The target was the transposase IS110-like N-terminal domain-containing protein from an unclassified Hymenobacter.

Target sequence: MRAASPLTPLKYVVGIDIAKDTFVACFGHIDTSQHLSFGKETTFANTLAGFTALLVWTAKQQVVAAPQWFVVEATGVYYEELAYFLADNAQALSVLLPNKVKHFA

Starting minibinder sequence: MQLLREERSIEDGNEKVIYFLRDDSGREGRMIVIVDKNGEVVAYKFENFPDKPKEKRLLPAFLVLLQ

Co-folded model of the target and the binder:
Amino acid sequence: MRAASPLTPLKYVVGIDIAKDTFVACFGHIDTSQHLSFGKETTFANTLAGFTALLVWTAKQQVVAAPQWFVVEATGVYYEELAYFLADNAQALSVLLPNKVKHFA
Amino acid sequence: MQLLREERSIEDGNEKVIYFLRDDSGREGRMIVIVDKNGEVVAYKFENFPDKPKEKRLLPAFLVLLQ
């Protein structure tokens, strides 16, 4: 049974929780019926090797080619090397600033 | 999770976007996003979900997918 479903990913997101030596990533998408789905989390080293593995991992999860965004909350400076790597590899990244975003009651 | 509809309004000069969602168990809830005049997200939250997802990793990812 091939994936003959009419449901096609419209865009992908990679959510990242960054720490000093590692980060955890989740991969998700929204499809043509506006259904959002996320897979299991995977941990990577906060190093060039880990960044490279992240890109390979995200590429393997795209069923069809579609725009992809990374997102991270800026909890310190540990995200900066990843941010430079993603920019150097033409990847879109959204950085959310927790102190600016947390005032919603 | 299924996006059902969205509503947009202006509150105090910011745009408020409400995304109405249904999870895989059929429970309905909302994601509320406040966007400032410069287009930057200044607040977001899930509301009315009895068992919401972990917020640390998934909430920003939902925000990106729903924009």
């Amino acid at each position: 049974m091939r994936a003959a479903s009419p449901l096609t990913p419209l865009k992908y997101v990679v959510g990242i929780d960054i720490a000093k030596d590692t980060f955890v990533a989740c991969f998700g998408h929204i499809d043509t019926s506006q259904h959002l789905s996320f897979g299991k989390e995977t941990t990577f080293a906060n190093t060039l090797a880990g960044f490279t593995a992240l890109l390979v991992w995200t590429a393997k999860q795209q069923v069809v080619a579609a725009p992809q965004w990374f997102v991270v909350e800026a909890t310190g400076v540990y995200y900066e090397e990843l941010a430079y790597f993603l920019a150097d590899n033409a990847q879109a990244l959204s950085v959310l600033l927790p102190n600016k975003v947390k005032h919603f009651a | 999770m299924q996006l059902l509809r969205e509503e947009r309004s202006i509150e105090d000069g910011n745009e408020k976007v409400i995304y109405f969602l249904r999870d895989d168990s059929g429970r309905e809830g909302r994601m509320i996003v406040i966007v400032d005049k410069n287009g930057e997200v200044v607040a977001y939250k899930f509301e009315n979900f009895p068992d919401k997802p972990k917020e640390k990793r998934l909430l920003p990812a939902f925000l990106v997918l729903l924009q």

All structures were computed, and every binding outcome is a prediction drawn from a modeled interface rather than a measurement.

## Step 1: L3I, A61D, F62Y

Following L3I, A61D and F62Y, the complex was predicted to be far less stable, and no reliable pose emerged. In the starting binder, strand residue L3 had paired with target Q34. On the helix, A61 had rested on target V13 and F38, and F62 on target L36 and F38. Burying an aspartate against this nonpolar surface was plausibly costly, although the mutations were not separated.

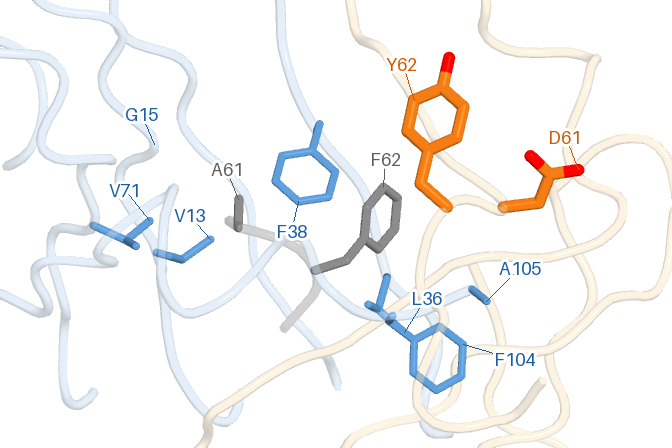
F62Y and A61D overlaid on the earlier pose near target V13, L36 and F38, with old side chains gray, new ones orange and target residues blue. These views use one predicted model apiece and draw its polar contacts as dashes; only those that persist from model to model count as bonds in the text.

## Step 2: D24E, I32Y, L65E

In our computational screen, D24E, I32Y and L65E were predicted to weaken binding greatly, leaving no dependable pose. Binder D24 had only grazed target H35, while I32 had contacted target F104. Binder L65 had filled a largely hydrophobic patch including target V13, I30, L36 and F38, where a carboxylate would probably be poorly solvated.

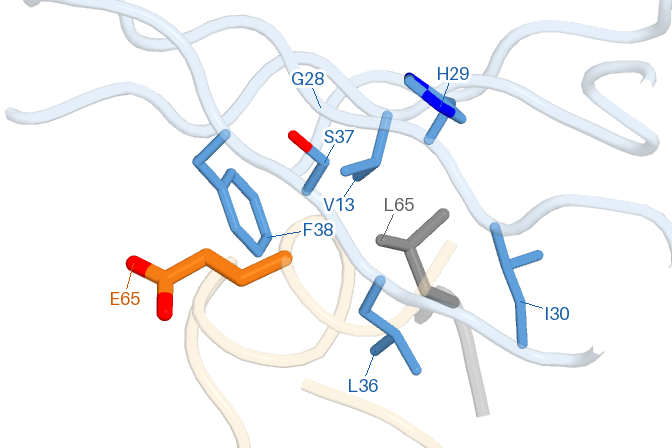
L65E overlaid on the earlier pose near target V13, I30, L36 and F38.

## Step 3: M31L, A43G, A61M

Relative to the running best, M31L, A43G and A61M made the predicted interaction stronger, and all three were carried forward. Binder M61 kept the alanine's contacts with target V13 and F38 and also reached G15 and C26, suggesting that a long, flexible side chain filled spare room. Binder G43 largely gave up packing on target F104, but neighboring Y44 gained a backbone hydrogen bond to that residue and packed against target K102. Binder position 31 stayed clear of the target. The gain could not be assigned to one mutation.

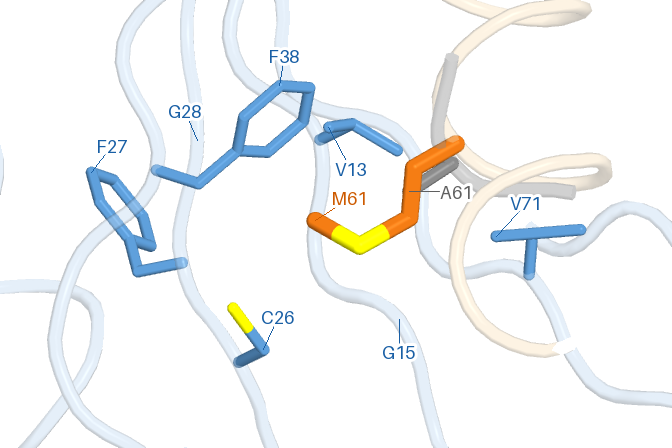
A61M beside target V13, G15, C26 and F38.

## Step 4: G43E, R57N, V64L

The binder bearing G43E, R57N and V64L was predicted to bind much worse than the running best. The pose shifted, and none of the new residues held a steady contact. Binder R57 had formed a salt bridge with target E41, which neutral asparagine could not replace. Binder V64 had fitted against target V13, W69 and V71, with a backbone hydrogen bond to K11. On the binder's strand, V42 and Y44 lost their backbone pairing with target K102.

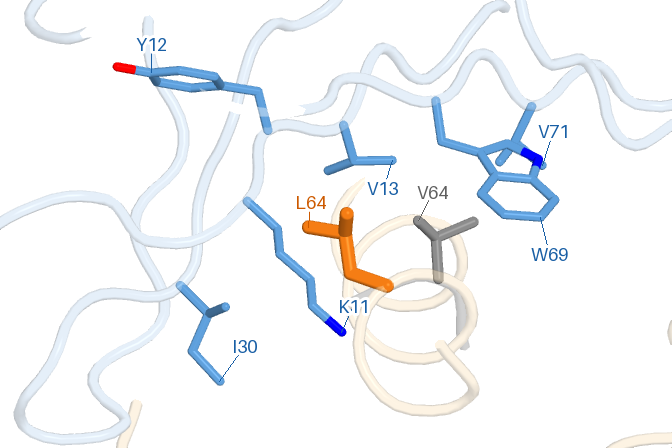
V64L with target K11, V13, W69 and V71.

## Step 5: K45S, L58F, L65F

Following K45S, L58F and L65F, the modeled complex was much less stable. In a shifted pose, binder F65 touched target K11, V13 and W69 but lost the leucine's contacts with H29, I30, L36 and F38, perhaps because the rigid ring fitted that patch poorly. Binder S45 kept target F104 but lost A105. Binder F58 reached further, to target G15, C26 and E41, while R57 lost its salt bridge.

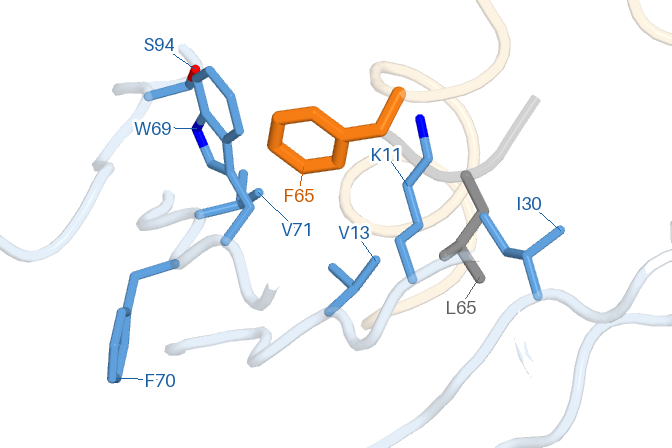
L65F with target K11, V13, I30 and W69.

## Step 6: M1Q, L3S, F62L

Our screen predicted that M1Q, L3S and F62L would weaken binding sharply. Binder L62 still packed on target L36 and F38, so the visible damage lay mainly at the N-terminus. Binder Q1 and S3 no longer paired with target L36 and Q34, and Q2 lost its hydrogen bonds to the backbone of target S33 and Q34. The polar replacements may have loosened this strand pairing.

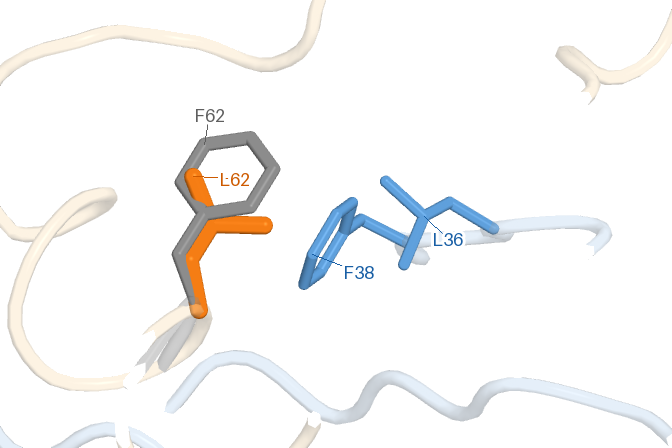
F62L beside target L36 and F38.

## Step 7: L58V, P60L, M61L

Relative to the running best, L58V, P60L and M61L made the predicted interaction far weaker. The pose moved, and binder V58 lost target F38. Binder L60 left the proline's site on target V71 and L96 for F38, while L61 retained only F38 from the methionine's broad footprint. All three replacements were hydrophobic, which suggested that shape mattered as well as nonpolar character.

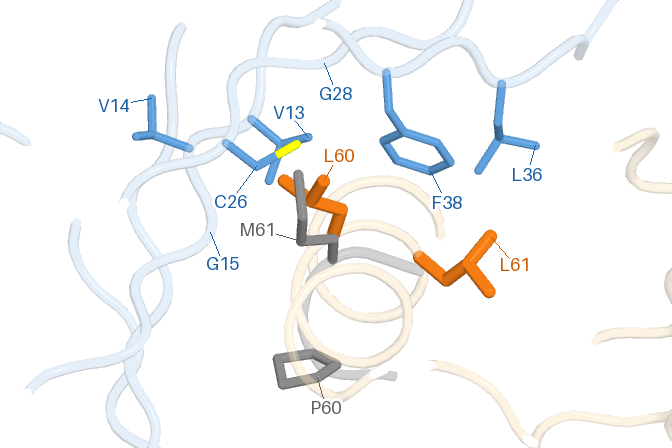
M61L and P60L near target V13, G15, C26 and F38.

## Step 8: K56I

The binder bearing K56I was predicted to bind worse than the running best. Both side chains at this helix position only brushed target E73, so the contacts did not explain the decline. Removing a positive charge near that acidic residue may have cost some longer-range attraction.

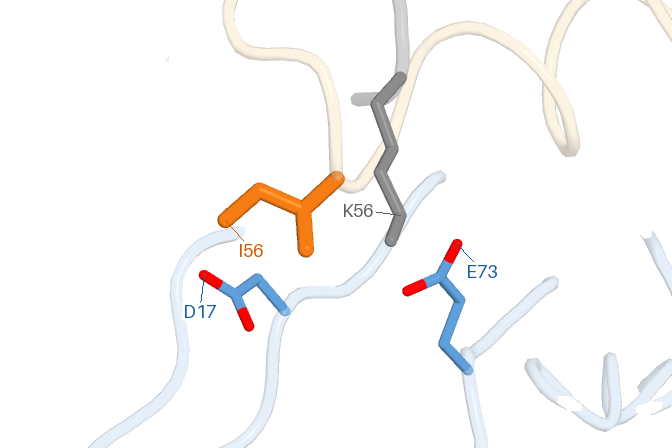
K56I near target D17 and E73, with the old binder overlaid on the new pose.

## Step 9: M1L, L3S, I32M

Following M1L, L3S and I32M, the complex was predicted to be far less stable. Binder L1 and S3 kept backbone pairing with target L36 and Q34, and M32 still packed on target F104. However, L1 lost the hydrogen bond to target H35, S3 lacked the leucine's packing on target Q34, and binder Q2 lost its bond to the Q34 backbone. The strand may need side-chain support as well as pairing, though these modest changes did not clearly account for so large a drop.

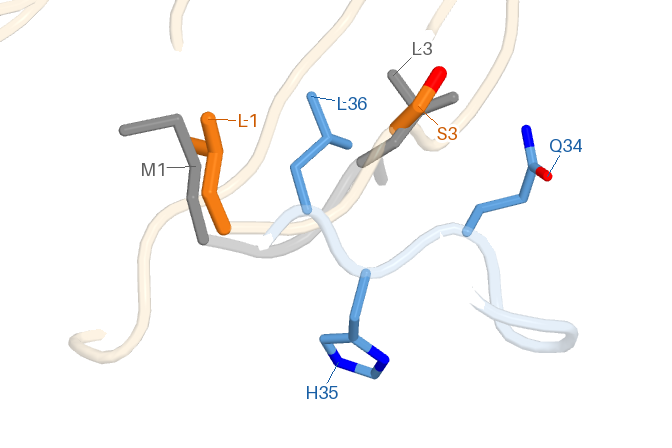
M1L and L3S alongside target Q34, H35 and L36.

## Step 10: F62M

In our screen, F62M alone was predicted to weaken binding greatly. The phenylalanine had lain on target L36 and F38, whereas the methionine contacted V13, G15 and F38 in a shifted pose. Binder R57 formed a salt bridge with target E73, and the N-terminal strand lost contacts with target Q34 and H35. In this sequence background, the ring may have helped keep the helix in register.

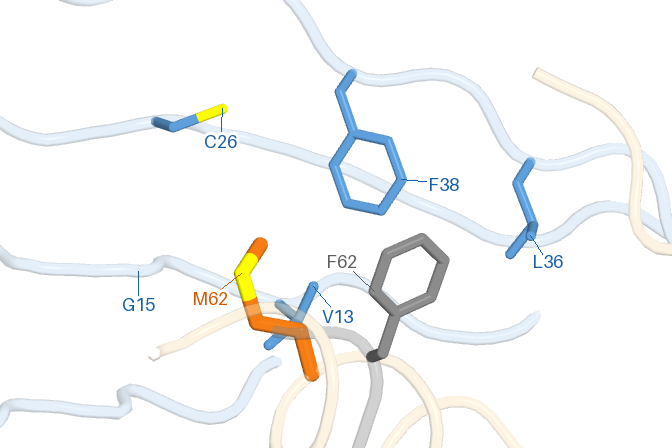
F62M with target V13, G15, L36 and F38.

## Step 11: L3S, F62Y, L63M

Relative to the running best, L3S, F62Y and L63M made the computed interaction much weaker, and the binder could not be placed with confidence. Binder L63 had been marginal, just reaching target L96. The other mutations removed the leucine that packed on target Q34 and added a hydroxyl near nonpolar target L36 and F38. Either could have contributed.

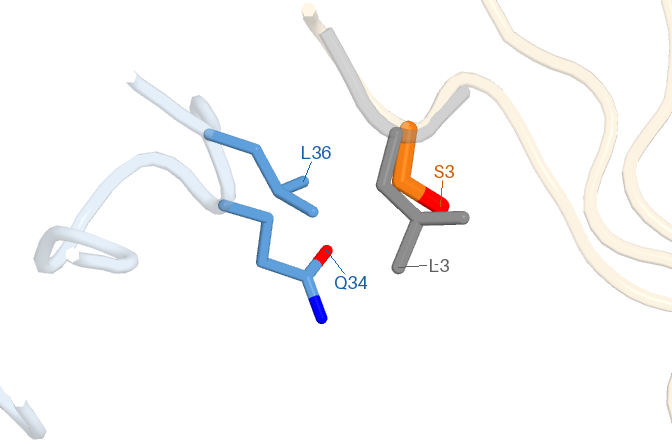
L3S overlaid on the earlier pose near target Q34 and L36.

## Step 12: M1A, V42P, R57K

The binder bearing M1A, V42P and R57K was predicted to bind far worse than the running best, with no trustworthy pose. Binder V42 had paired with the backbone of target K102, and proline, which lacks an amide hydrogen, suits such strand pairing poorly. M1A shortened the residue paired with target L36. R57K kept the charge facing target E41 but reduced its reach.

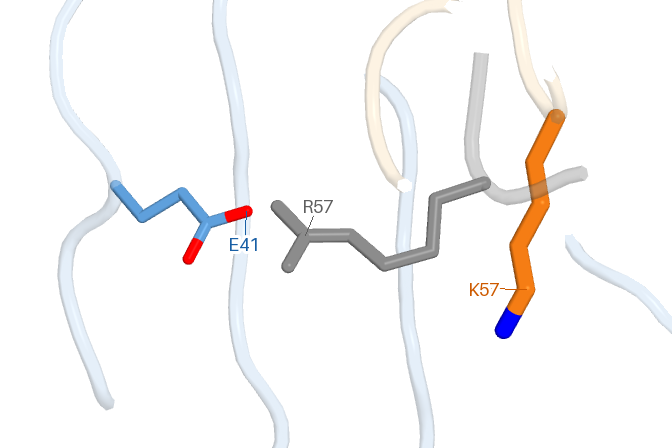
R57K overlaid on the earlier pose near target E41.

## Step 13: K56H, M61T, L66M

Following K56H, M61T and L66M, the modeled complex was much less stable, and its pose changed. Binder T61 touched only target V71, abandoning V13, G15, C26 and F38. A short, polar, β-branched residue was probably a poor substitute for methionine on this helix face. Binder M66 moved from target L36 to I30 and K11, and H56 made no lasting contact.

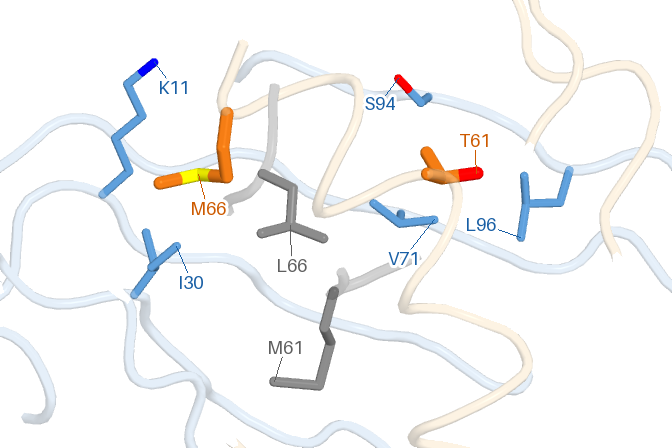
M61T and L66M near target K11, I30 and V71, with the old binder overlaid on the new pose.

## Step 14: V35L, V41T, P53S

Our screen predicted that V35L, V41T and P53S would strengthen binding, and the three were carried forward. Binder loop residue T41 packed on target V101 just as the similarly shaped valine had. Binder positions 35, in a strand, and 53, in the helix, had no steady target contact before or after. The contacts therefore did not explain the gain, which may have arisen within the binder's own fold.

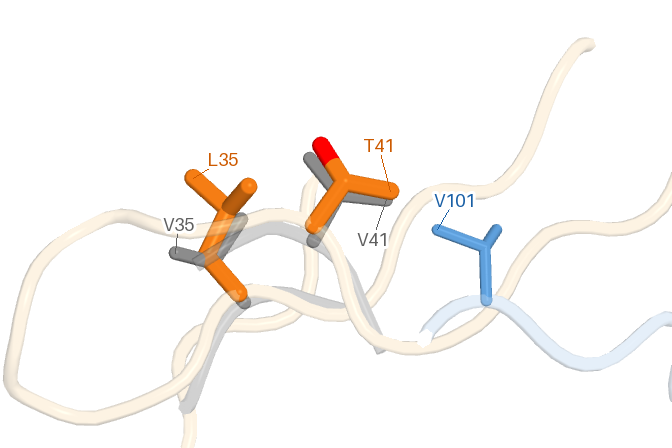
V41T and V35L, shown with target V101.

## Step 15: L59S, F62Y, L65E

Relative to the running best, L59S, F62Y and L65E made the predicted interaction far weaker, and no reliable pose was found. Binder L59 had only skimmed target L96, but F62 and L65 had both covered target L36 and F38. As in step 2, a charge at position 65 was a likely liability. F62Y had also accompanied the loss of a pose in steps 1 and 11, though never on its own.

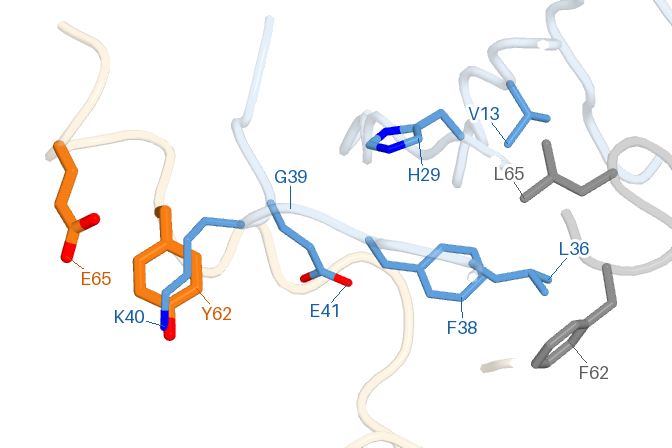
L65E and F62Y overlaid on the earlier pose near target V13, H29, L36 and F38.

## Step 16: Y19F, T41V, L65F

The binder bearing Y19F, T41V and L65F was predicted to bind much worse than the running best, and its placement was uncertain. Binder Y19 had lain away from the target, and T41V restored a residue that had previously packed on target V101. Together with step 5, this pointed tentatively to an aromatic ring being too bulky for the leucine's site among target V13, I30, L36 and F38.

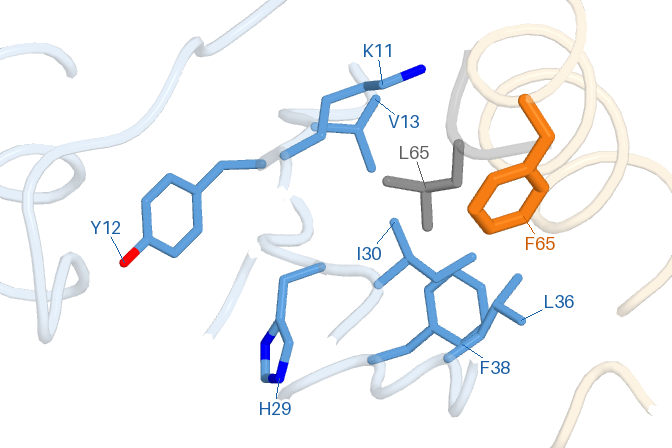
L65F overlaid on the earlier pose near target V13, I30, L36 and F38.

## Step 17: Y44I, M61Y, V64L

Following Y44I, M61Y and V64L, the complex was predicted to be far less stable. Binder I44 preserved backbone pairing with target K102 and F104, losing only its packing on K102. The helix contacts changed more as the pose shifted: binder Y61 lay on target V71 and L96, which P60 had vacated, and L64 again lost contact. The larger side chains may not have fitted their original sites.

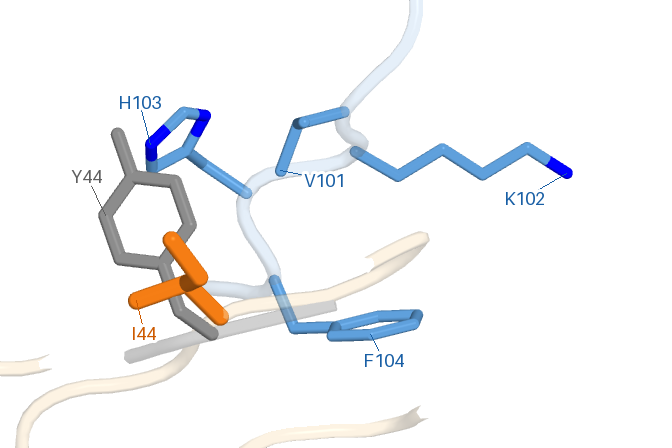
Y44I alongside target V101, K102, H103 and F104.

## Step 18: F62M

In our screen, F62M was predicted to strengthen binding, and it was kept. Binder M62 only lightly touched target L36 and F38, where the phenylalanine had packed, so the contacts did not explain the improvement. The pose held, unlike in step 10, whose binder lacked only V35L, V41T and P53S. The effect of this mutation thus appeared to depend on the surrounding sequence.

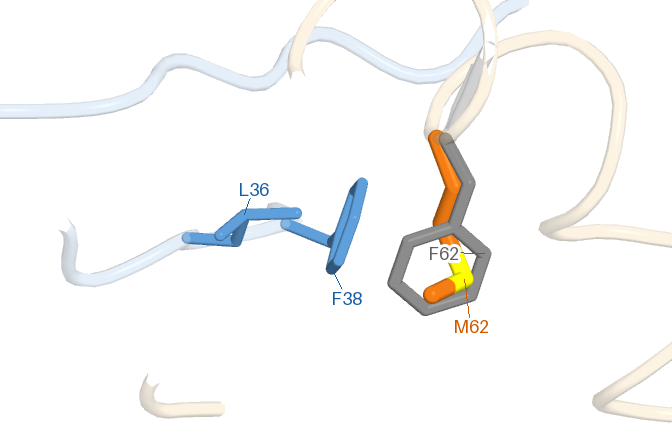
F62M beside target L36 and F38.

## Final design and interface preferences

The step 18 binder was the best overall, carrying M31L, V35L, V41T, A43G, P53S, A61M and F62M. Its interface was modeled with confidence, and it was predicted to bind far better than the starting design.

Final sequence: MQLLREERSIEDGNEKVIYFLRDDSGREGRLIVILDKNGETVGYKFENFPDKSKEKRLLPMMLVLLQ

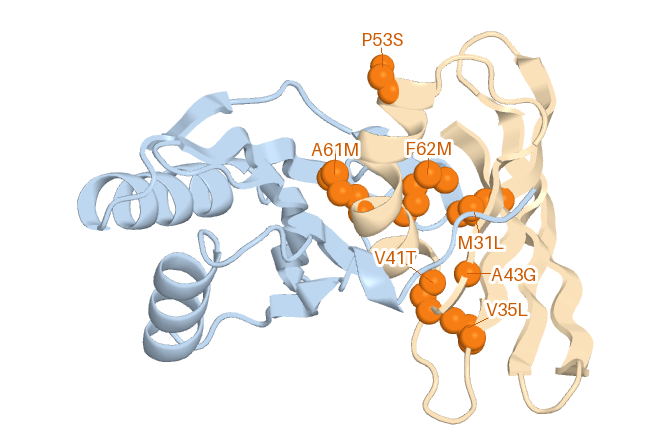
The final complex, with the target pale blue, the binder pale orange and side chains that differ from the start as orange spheres.

The predictions favored a closely fitted nonpolar helix face on the target's sheet, although most mutations were assessed only in combination. Binder M61 supplied flexible reach across target V13, G15, C26, F27 and F38, and medium-sized aliphatic L65 covered target V13, I30, L36 and F38. Compact P60 and V64 suited the surface around target V71, while L58 and L66 packed on target F38 and L36. Methionine was preferred at position 62 only in the later background. Positive charge was favored at binder R57, opposite target E41, and at K56, near target E73.

The models also favored backbone pairing on both sides of the helix. Binder M1 to L3 ran along target Q34 to L36, best with nonpolar side chains at positions 1 and 3. Binder V42 and Y44 paired with target K102 and F104, with I32, I34 and K45 packing on that phenylalanine.

The predictions disfavored designs with acidic residues at binder positions 61 or 65, aromatic rings at either, leucine or threonine at 61, tyrosine at 62, leucine at 64, serine at 3 or proline at 42.